Researcher: The target is dihydroneopterin aldolase from Streptomyces coelicolor.

Target sequence: MDRVALRGLKARGHHGVFPKEREDGQTFLVDIVLGLDTRPAAADDDLAKTVHYGIVAEEVVAVVEGEPVNLVETLAERIAQVCLKHEGVEEVEVCVHKPDAPITVPFDDVTVTIIRSRV

Starting nanobody, numbered sequentially along the chain: QLQLVESGGGLVQAGGSLRLSCTASGRTYMMGWFRQGPGKEREFVARIYVTSEITYYADSVKGRFTISRDNAKNTLYLQMNSLKSEDTAVYYCAAAGLDGYRPGDEFDSWGKGTRVTVSS

Computed backbone of the complex, before any changes:
């Protein structure tokens, strides 16, 4: 299955269970890998036969900036469902990064990665 | 360039409701509503992404206005409830065309507007 990837989508969101996270927000990064067949679009050089990754990027950022959720797993699920609404997308891998998570020990990053498919 | 035709404007009492409609002539990825009150600059009201149906609202209308779309009719709606005199404005439909996507210029097509007057 061919893949179109969006890496390092950056947006601020208010997701989390702690009051400070809800009030102040933090930066999230999102990596998306869309699974689709790129051959029909490439054969005709036709944007209508592929997914518009610019629009997907805007929509993913909109989810991160939107209504807060408690869990990064929930955020990742919502991002996956947005991507799967795009015609032609058969599978999506979503990785959400929460590098500023309120953890008391030193770390570089916290990630949740999910894979979802169109049934 | 998309053609956008608004309808549904009129005179309504404060506390009342009104529904605006906008029909687009072509494919869009995002549609929205803006308004311009007397002596004011045009301001954002609401937007919706066509595929995901993700919506945004200005704080001044959140909870009172609902943006929606009917894909079969290629029609955008704005349901306006609990109207206030401050909502008096010309309301403009706006759209971003799928074929003319341009980052940074979110809306590329505008309607002529429909007038809403809220009397007290």
């Amino acid at each position: 299955m061919d893949r179109v990837a969006l890496r390092g989508l950056k947006a601020r969101g208010h997701h989390g269970v702690f009051p400070k996270e809800r009030e102040d927000g933090q930066t999230f990064l999102v990596d998306i890998v869309l699974g689709l067949d790129t051959r029909p679009a490439a054969a005709d050089d036709d944007l209508a036969k592929t997914v518009h990754y610019g629009i997907v990027a805007e929509e993913v950022v909109a989810v991160v900036e939107g209504e807060p959720v408690n869990l990064v797993e929930t955020l990742a699920e919502r991002i996956a469902q947005v991507c799967l609404k795009h015609e032609g997308v058969e599978e999506v891998e979503v990785c959400v990064h929460k590098p500023d998570a309120p953890i008391t020990v030193p770390f570089d990053d916290v990630t949740v990665t999910i894979i979802r498919s169109r049934v | 360039q998309l053609q956008l035709v608004e309808s549904g404007g009129g005179l309504v009492q404060a506390g009342g409701s009104l529904r605006l409609s906008c029909t687009a002539s072509g494919r869009t990825y995002m549609m929205g509503w803006f308004r311009q009150g007397p002596g004011k600059e045009r301001e954002f009201v609401a937007r919706i992404y066509v595929t995901s149906e993700i919506t945004y609202y200005a704080d001044s209308v959140k909870g009172r206005f609902t943006i929606s779309r009917d894909n079969a009719k290629n029609t955008l709606y704005l349901q306006m409830n609990s109207l206030k005199s401050e909502d008096t404005a010309v309301y403009y439909c706006a759209a971003a065309g799928l074929d003319g996507y341009r980052p940074g210029d979110e809306f590329d097509s505008w309607g002529k507007g429909t007038r809403v007057t809220v009397s007290s």

Modeller: All structures and shifts in binding described here are computed predictions, not measurements.

Researcher: The first candidate changes the binder's Tyr49 to Phe, Glu53 to Asp and Arg102 to Val. How does it fare?

Modeller: It is expected to enhance affinity and becomes the running best. Phe49 still lies against the target's Glu58 and Glu59, but lacks the hydroxyl that hydrogen-bonds to Glu58. Binder positions 53 and 102 make no lasting contact before or after. The binder's Ile54 gains the target's Val82, while its Tyr56 leaves the target's Ala62. These contacts do not clearly explain the gain, and no single change can be credited.

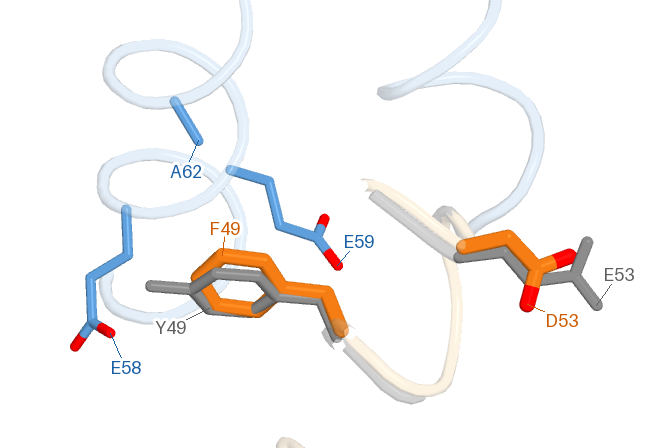
Binder changes Tyr49 to Phe and Glu53 to Asp, with old side chains gray, new ones orange, and target Glu58, Glu59 and Ala62 blue. Each close-up shows one of several predicted models, with close polar atoms joined by dashes; the text counts only contacts that most of the models share.

Researcher: Building on that, what about Phe49 to Arg, Thr51 to Gln and Ser52 to Gln?

Modeller: This underperforms badly in silico. The original residues cover the target's Glu58, Glu59, Val82, Lys85 and His86, whereas the candidate cannot be placed reliably. Long, flexible polar side chains may fit this patch poorly.

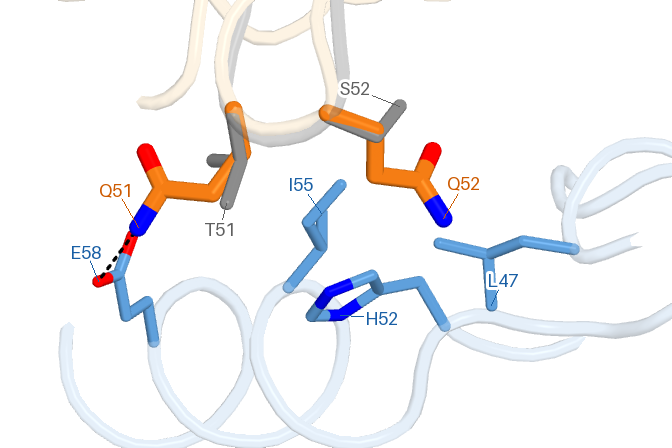
Ser52 to Gln and Thr51 to Gln, the old binder overlaid on the new pose, with target Leu47, His52, Ile55 and Glu58.

Researcher: And Phe49 to Leu alone?

Modeller: Affinity is expected to fall sharply. The ring rests on the target's Glu58 and Glu59, and with Leu no dependable binding mode emerges. Both side chains are hydrophobic, so the ring's broad, flat shape probably matters.

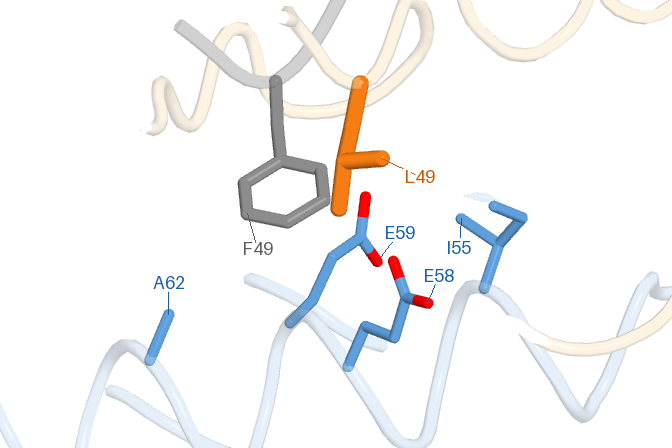
Binder Phe49 to Leu, with target Ile55, Glu58, Glu59 and Ala62.

Researcher: What happens with Tyr29 to Trp, Thr51 to Phe and Tyr101 to Asn?

Modeller: Together they are expected to reduce affinity greatly. The binder shifts, with Trp29 adding the target's Glu58 and Phe51 adding its Ile55 and Glu59. But Asn101 only grazes the target's His52, giving up tyrosine's contact with Ile55 and hydrogen bond to Glu58. The binder's Phe49 and Ser52 also lose packing. The added bulk apparently cannot make up for these losses.

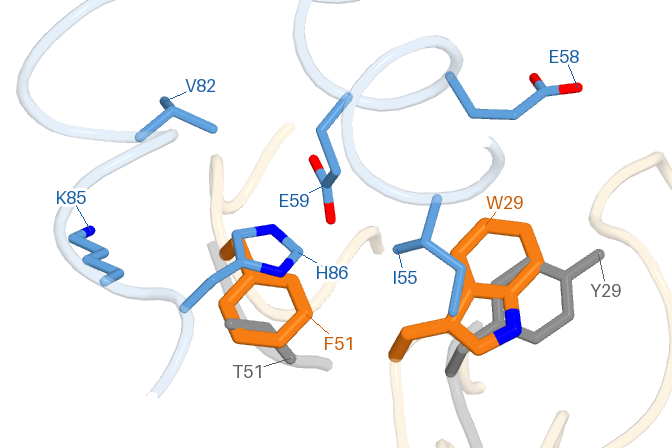
Binder Thr51 to Phe and Tyr29 to Trp, with target Ile55, Glu58, Glu59, Val82, Lys85 and His86.

Researcher: How about Phe107 to Tyr?

Modeller: Predicted affinity is essentially unchanged, so the running best stands. Neither residue steadily touches the target. New contacts elsewhere, from binder Arg27 to target Ala48 and binder Gly104 to target Glu58, bring no evident benefit.

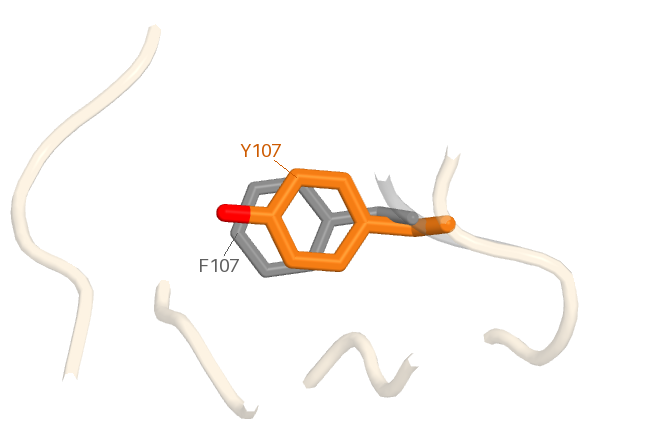
Binder Phe107 to Tyr, with no target residue near enough to draw.

Researcher: Suppose Phe49 to Leu comes with Gly100 to Tyr?

Modeller: The pair underperforms by a wide margin in silico. Gly100 has no steady contact to lose, but the ring against the target's Glu58 and Glu59 is gone and the placement is again uncertain. Leu49 alone could account for that.

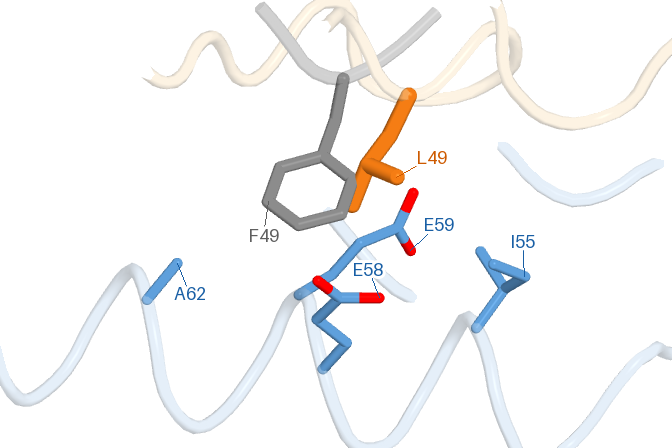
Binder Phe49 to Leu, beside target Ile55, Glu58, Glu59 and Ala62.

Researcher: What does Tyr101 to Trp do?

Modeller: It is expected to reduce affinity slightly. Trp keeps the contacts with the target's His52 and Ile55 and the hydrogen bond to Glu58, and adds Gly54. However, binder Ser52 loses packing against target Glu59, as does binder Ile54 against target Val82. The larger ring may fit locally while unsettling the neighbouring loop.

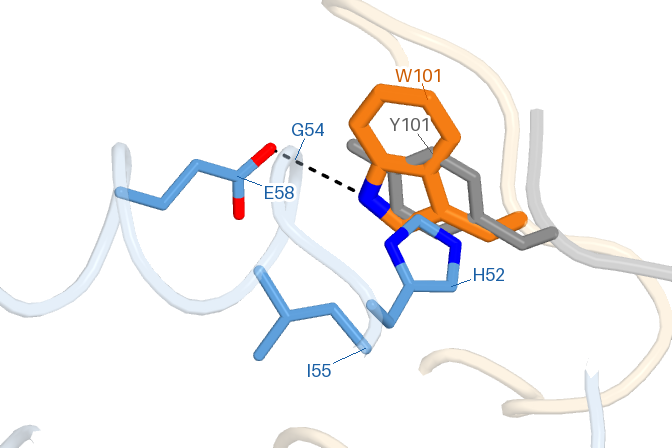
Binder Tyr101 to Trp, with target His52, Gly54, Ile55 and Glu58.

Researcher: And Phe49 to Leu, Thr51 to Val and Ser52 to Ala?

Modeller: That candidate underperforms heavily in silico. Val51 and Ala52 retain much of the old contact, though Ala has no hydroxyl for the target's Glu59. Leu49 merely brushes the target's Glu59 and Ala62, and the binder's Ile54 and Tyr101 lose packing. This again suggests a need for the ring at 49, without clearing the other changes.

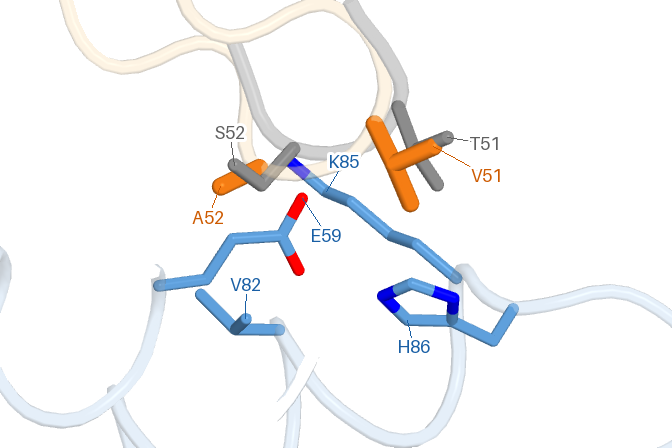
Binder Ser52 to Ala and Thr51 to Val, with target Glu59, Val82, Lys85 and His86.

Researcher: What about Tyr29 to Phe, with Phe49 back to Tyr?

Modeller: A large reduction in affinity is expected. The old rings meet the target's Ile55, Glu58 and Glu59, while the new complex is too uncertain to read. Tyr49 is accommodated in the starting design, which casts suspicion on losing the hydroxyl at 29, but that change is not isolated.

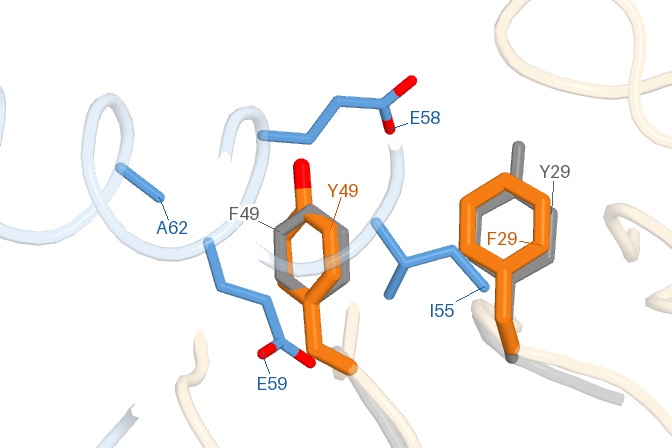
Binder Phe49 to Tyr and Tyr29 to Phe, with target Ile55, Glu58, Glu59 and Ala62.

Researcher: How do Ser52 to Asn, Leu98 to Trp and Tyr101 to Gln compare?

Modeller: They underperform severely in silico, with no trustworthy placement. In the running best, Ser52 hydrogen-bonds to target Glu59, Tyr101 to target Glu58, and Leu98 skims target Ile55. The amides can also donate hydrogen bonds, but may lack serine's compactness and tyrosine's flat face.

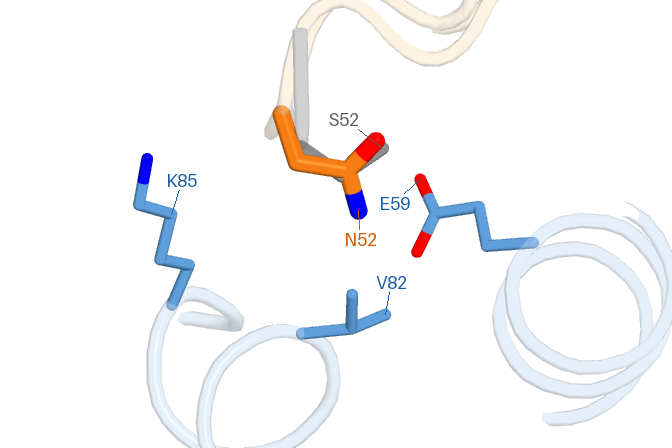
Binder Ser52 to Asn, with target Glu59, Val82 and Lys85.

Researcher: And Arg47 to Phe with Thr51 to Glu?

Modeller: This is expected to reduce affinity markedly, and the binder finds no convincing position. Arg47 only grazes the target's Ala62, while Thr51 sits against its Lys85 and His86. Removing a positive charge and adding a negative one plausibly works against such an acidic surface.

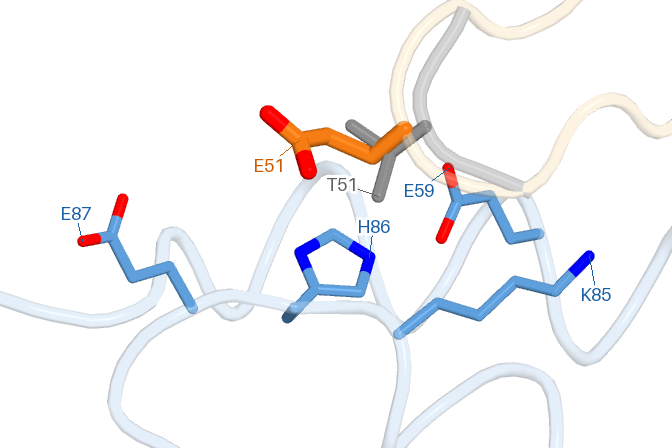
Binder Thr51 to Glu, with target Glu59, Lys85, His86 and Glu87.

Researcher: What comes of Met30 to Leu and Ile54 to Val?

Modeller: The candidate outperforms the running best in silico, and both changes carry forward. Ile54 touches the target's Glu59, Val63 and Val82, whereas the shorter Val settles on Ala62 and Val63, a suitably hydrophobic spot. Binder position 30 has no steady contact either way, so any effect there is probably indirect. Which change helps is unresolved.

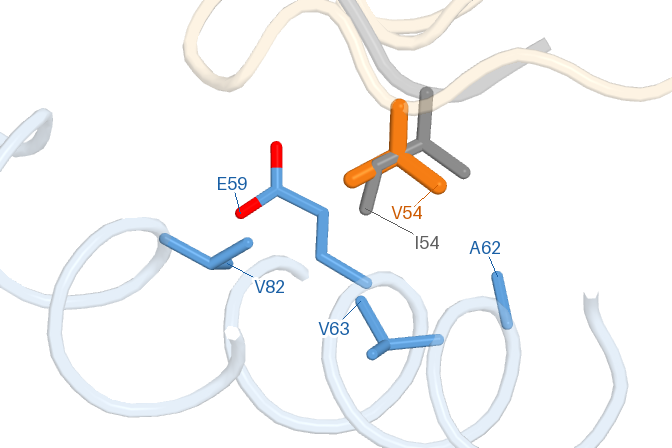
Binder Ile54 to Val, with target Glu59, Ala62, Val63 and Val82.

Researcher: From there, what about Phe49 to Ser, Thr51 to Ile and Val54 to Ile?

Modeller: Expected affinity drops steeply. Ser49 keeps the target's Glu59 but loses Glu58 and Ala62, and Ile51 keeps its His86 but loses Lys85. Ile54 regains its earlier contacts, while the binder's Tyr101 loses its hydrogen bond to target Glu58. The missing ring is again a likely contributor.

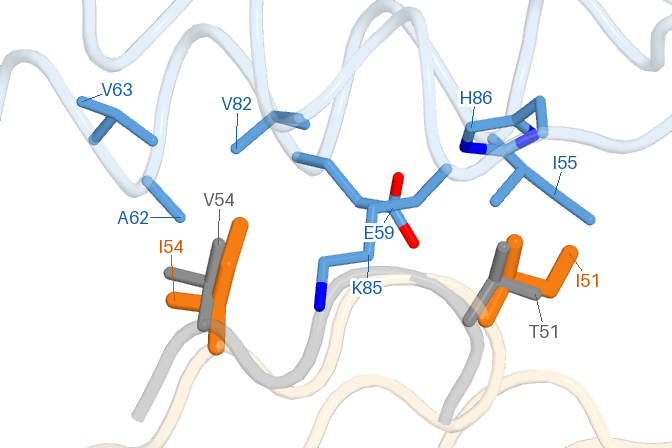
Binder Val54 to Ile and Thr51 to Ile, with target residues including Glu59, Val63, Val82, Lys85 and His86.

Researcher: What does Ala96 to Lys do?

Modeller: It is expected to enhance affinity slightly and joins the running best. Ala makes no lasting contact, but the long, positive Lys reaches the target's Glu58 to form a salt bridge. The binder's Tyr29 now also touches and hydrogen-bonds to that glutamate, and its Ser52 adds a backbone hydrogen bond to target Glu59. Matching the local charge probably helps.

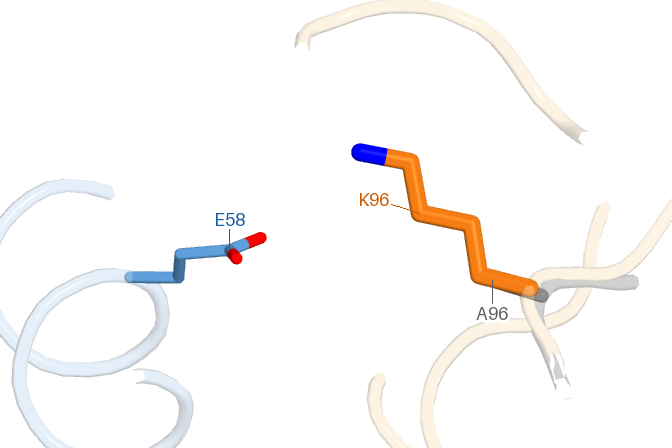
Binder Ala96 to Lys, with target Glu58.

Researcher: And Val54 to Ile by itself?

Modeller: It performs about equally in silico, so Val stays. Ile adds the target's Glu59 and Val82 to Ala62 and Val63, while the binder's Tyr29, Phe49 and Tyr101 each lose some packing. Either branched residue seems acceptable, which cautions against crediting Val for the earlier gain.

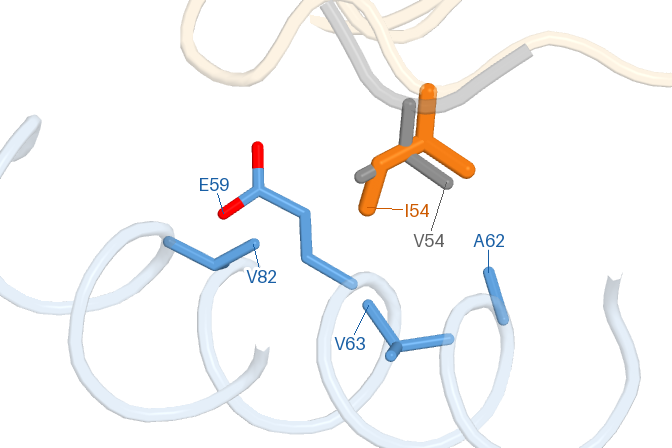
Binder Val54 to Ile, with target Glu59, Ala62, Val63 and Val82.

Researcher: How about Tyr29 to Arg, Ser52 to Tyr and Val54 to Lys?

Modeller: That set greatly underperforms in silico and yields no reliable arrangement. It replaces hydrogen-bond partners of the target's Glu58 and Glu59, and the hydrophobic contact with its Ala62 and Val63. Adding positive charge is apparently not enough when the fit is disturbed.

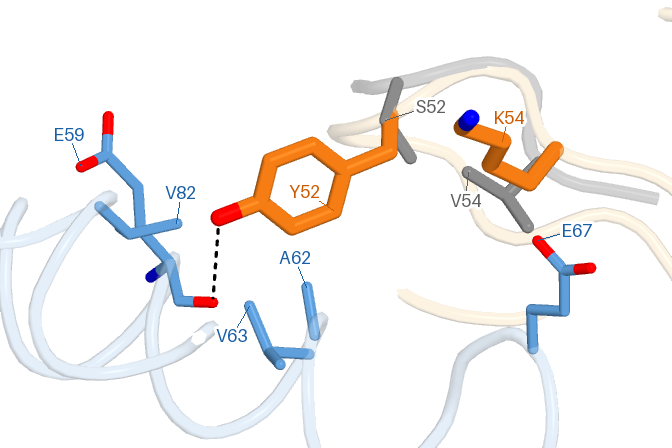
Ser52 to Tyr and Val54 to Lys, the old binder overlaid on the new pose, with target Glu59, Ala62, Val63, Glu67 and Val82.

Researcher: And Phe49 to Arg, Thr51 to Tyr and Ser52 to Ile?

Modeller: They are expected to reduce affinity drastically, leaving the binding mode unresolved. The ring over the target's Glu58, Glu59 and Ala62 disappears, as does serine's hydroxyl. Larger residues at 51 and 52 may also crowd the target's Val82, Lys85 and His86.

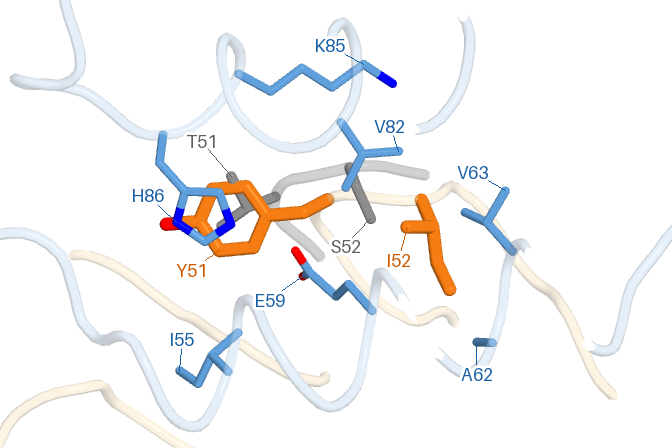
Binder Thr51 to Tyr and Ser52 to Ile, with target residues including Glu59, Val82, Lys85 and His86.

Researcher: What about Val54 to Asp?

Modeller: It underperforms in silico. Val nestles against the target's Ala62 and Val63, but Asp scarcely reaches Val63. The binder's Ser52 also loses its hydrogen bonds and packing with target Glu59, and new contacts with target Gly66 and Glu67 do not compensate. A carboxylate probably suits neither the hydrophobic spot nor the nearby glutamate.

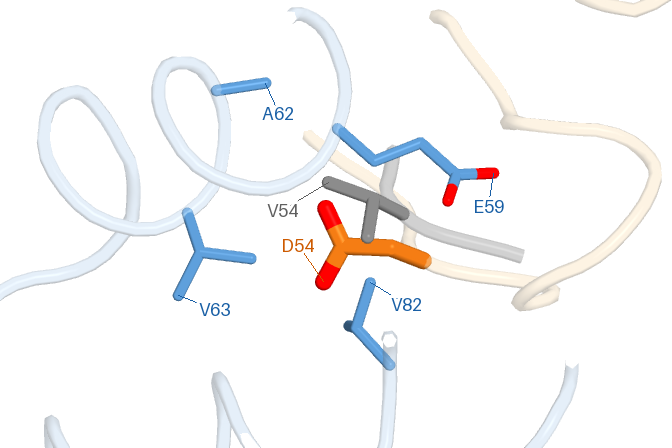
Binder Val54 to Asp, with target Glu59, Ala62, Val63 and Val82.

Researcher: Which design is best overall?

Modeller: The one carrying Met30 to Leu, Tyr49 to Phe, Glu53 to Asp, Ile54 to Val, Ala96 to Lys and Arg102 to Val. It far outperforms the start in silico, with a confidently predicted interface.

Final sequence: QLQLVESGGGLVQAGGSLRLSCTASGRTYLMGWFRQGPGKEREFVARIFVTSDVTYYADSVKGRFTISRDNAKNTLYLQMNSLKSEDTAVYYCAAKGLDGYVPGDEFDSWGKGTRVTVSS

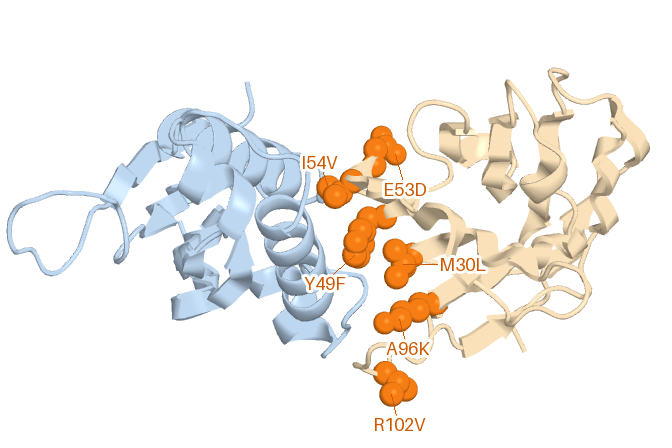
The whole final complex, target pale blue and binder pale orange, with side chains that differ from the start as orange spheres.

Researcher: So what does this target want from a binder?

Modeller: The predictions favor aromatic rings and hydrogen-bond donors along its acidic helix. The binder's Phe49 covers target Glu58, Glu59 and Ala62. Binder Tyr29 and Tyr101 both lie on target Ile55 and hydrogen-bond to Glu58. Binder Lys96 and Lys62 form salt bridges with target Glu58 and Glu67, respectively.

They also favor compact binder residues nearby: Thr51 against target Lys85 and His86, Ser52 bonding to target Glu59, and Val or Ile at 54 over target Ala62 and Val63. The case for 51 and 52 is less certain, since neither changes alone.

The clearest things to avoid are Leu in place of the ring at 49 and Asp at 54. Combined changes also argue against other nonaromatic residues at 49, bulk at 51 or 52, replacing Tyr29, and removing the ring at 101.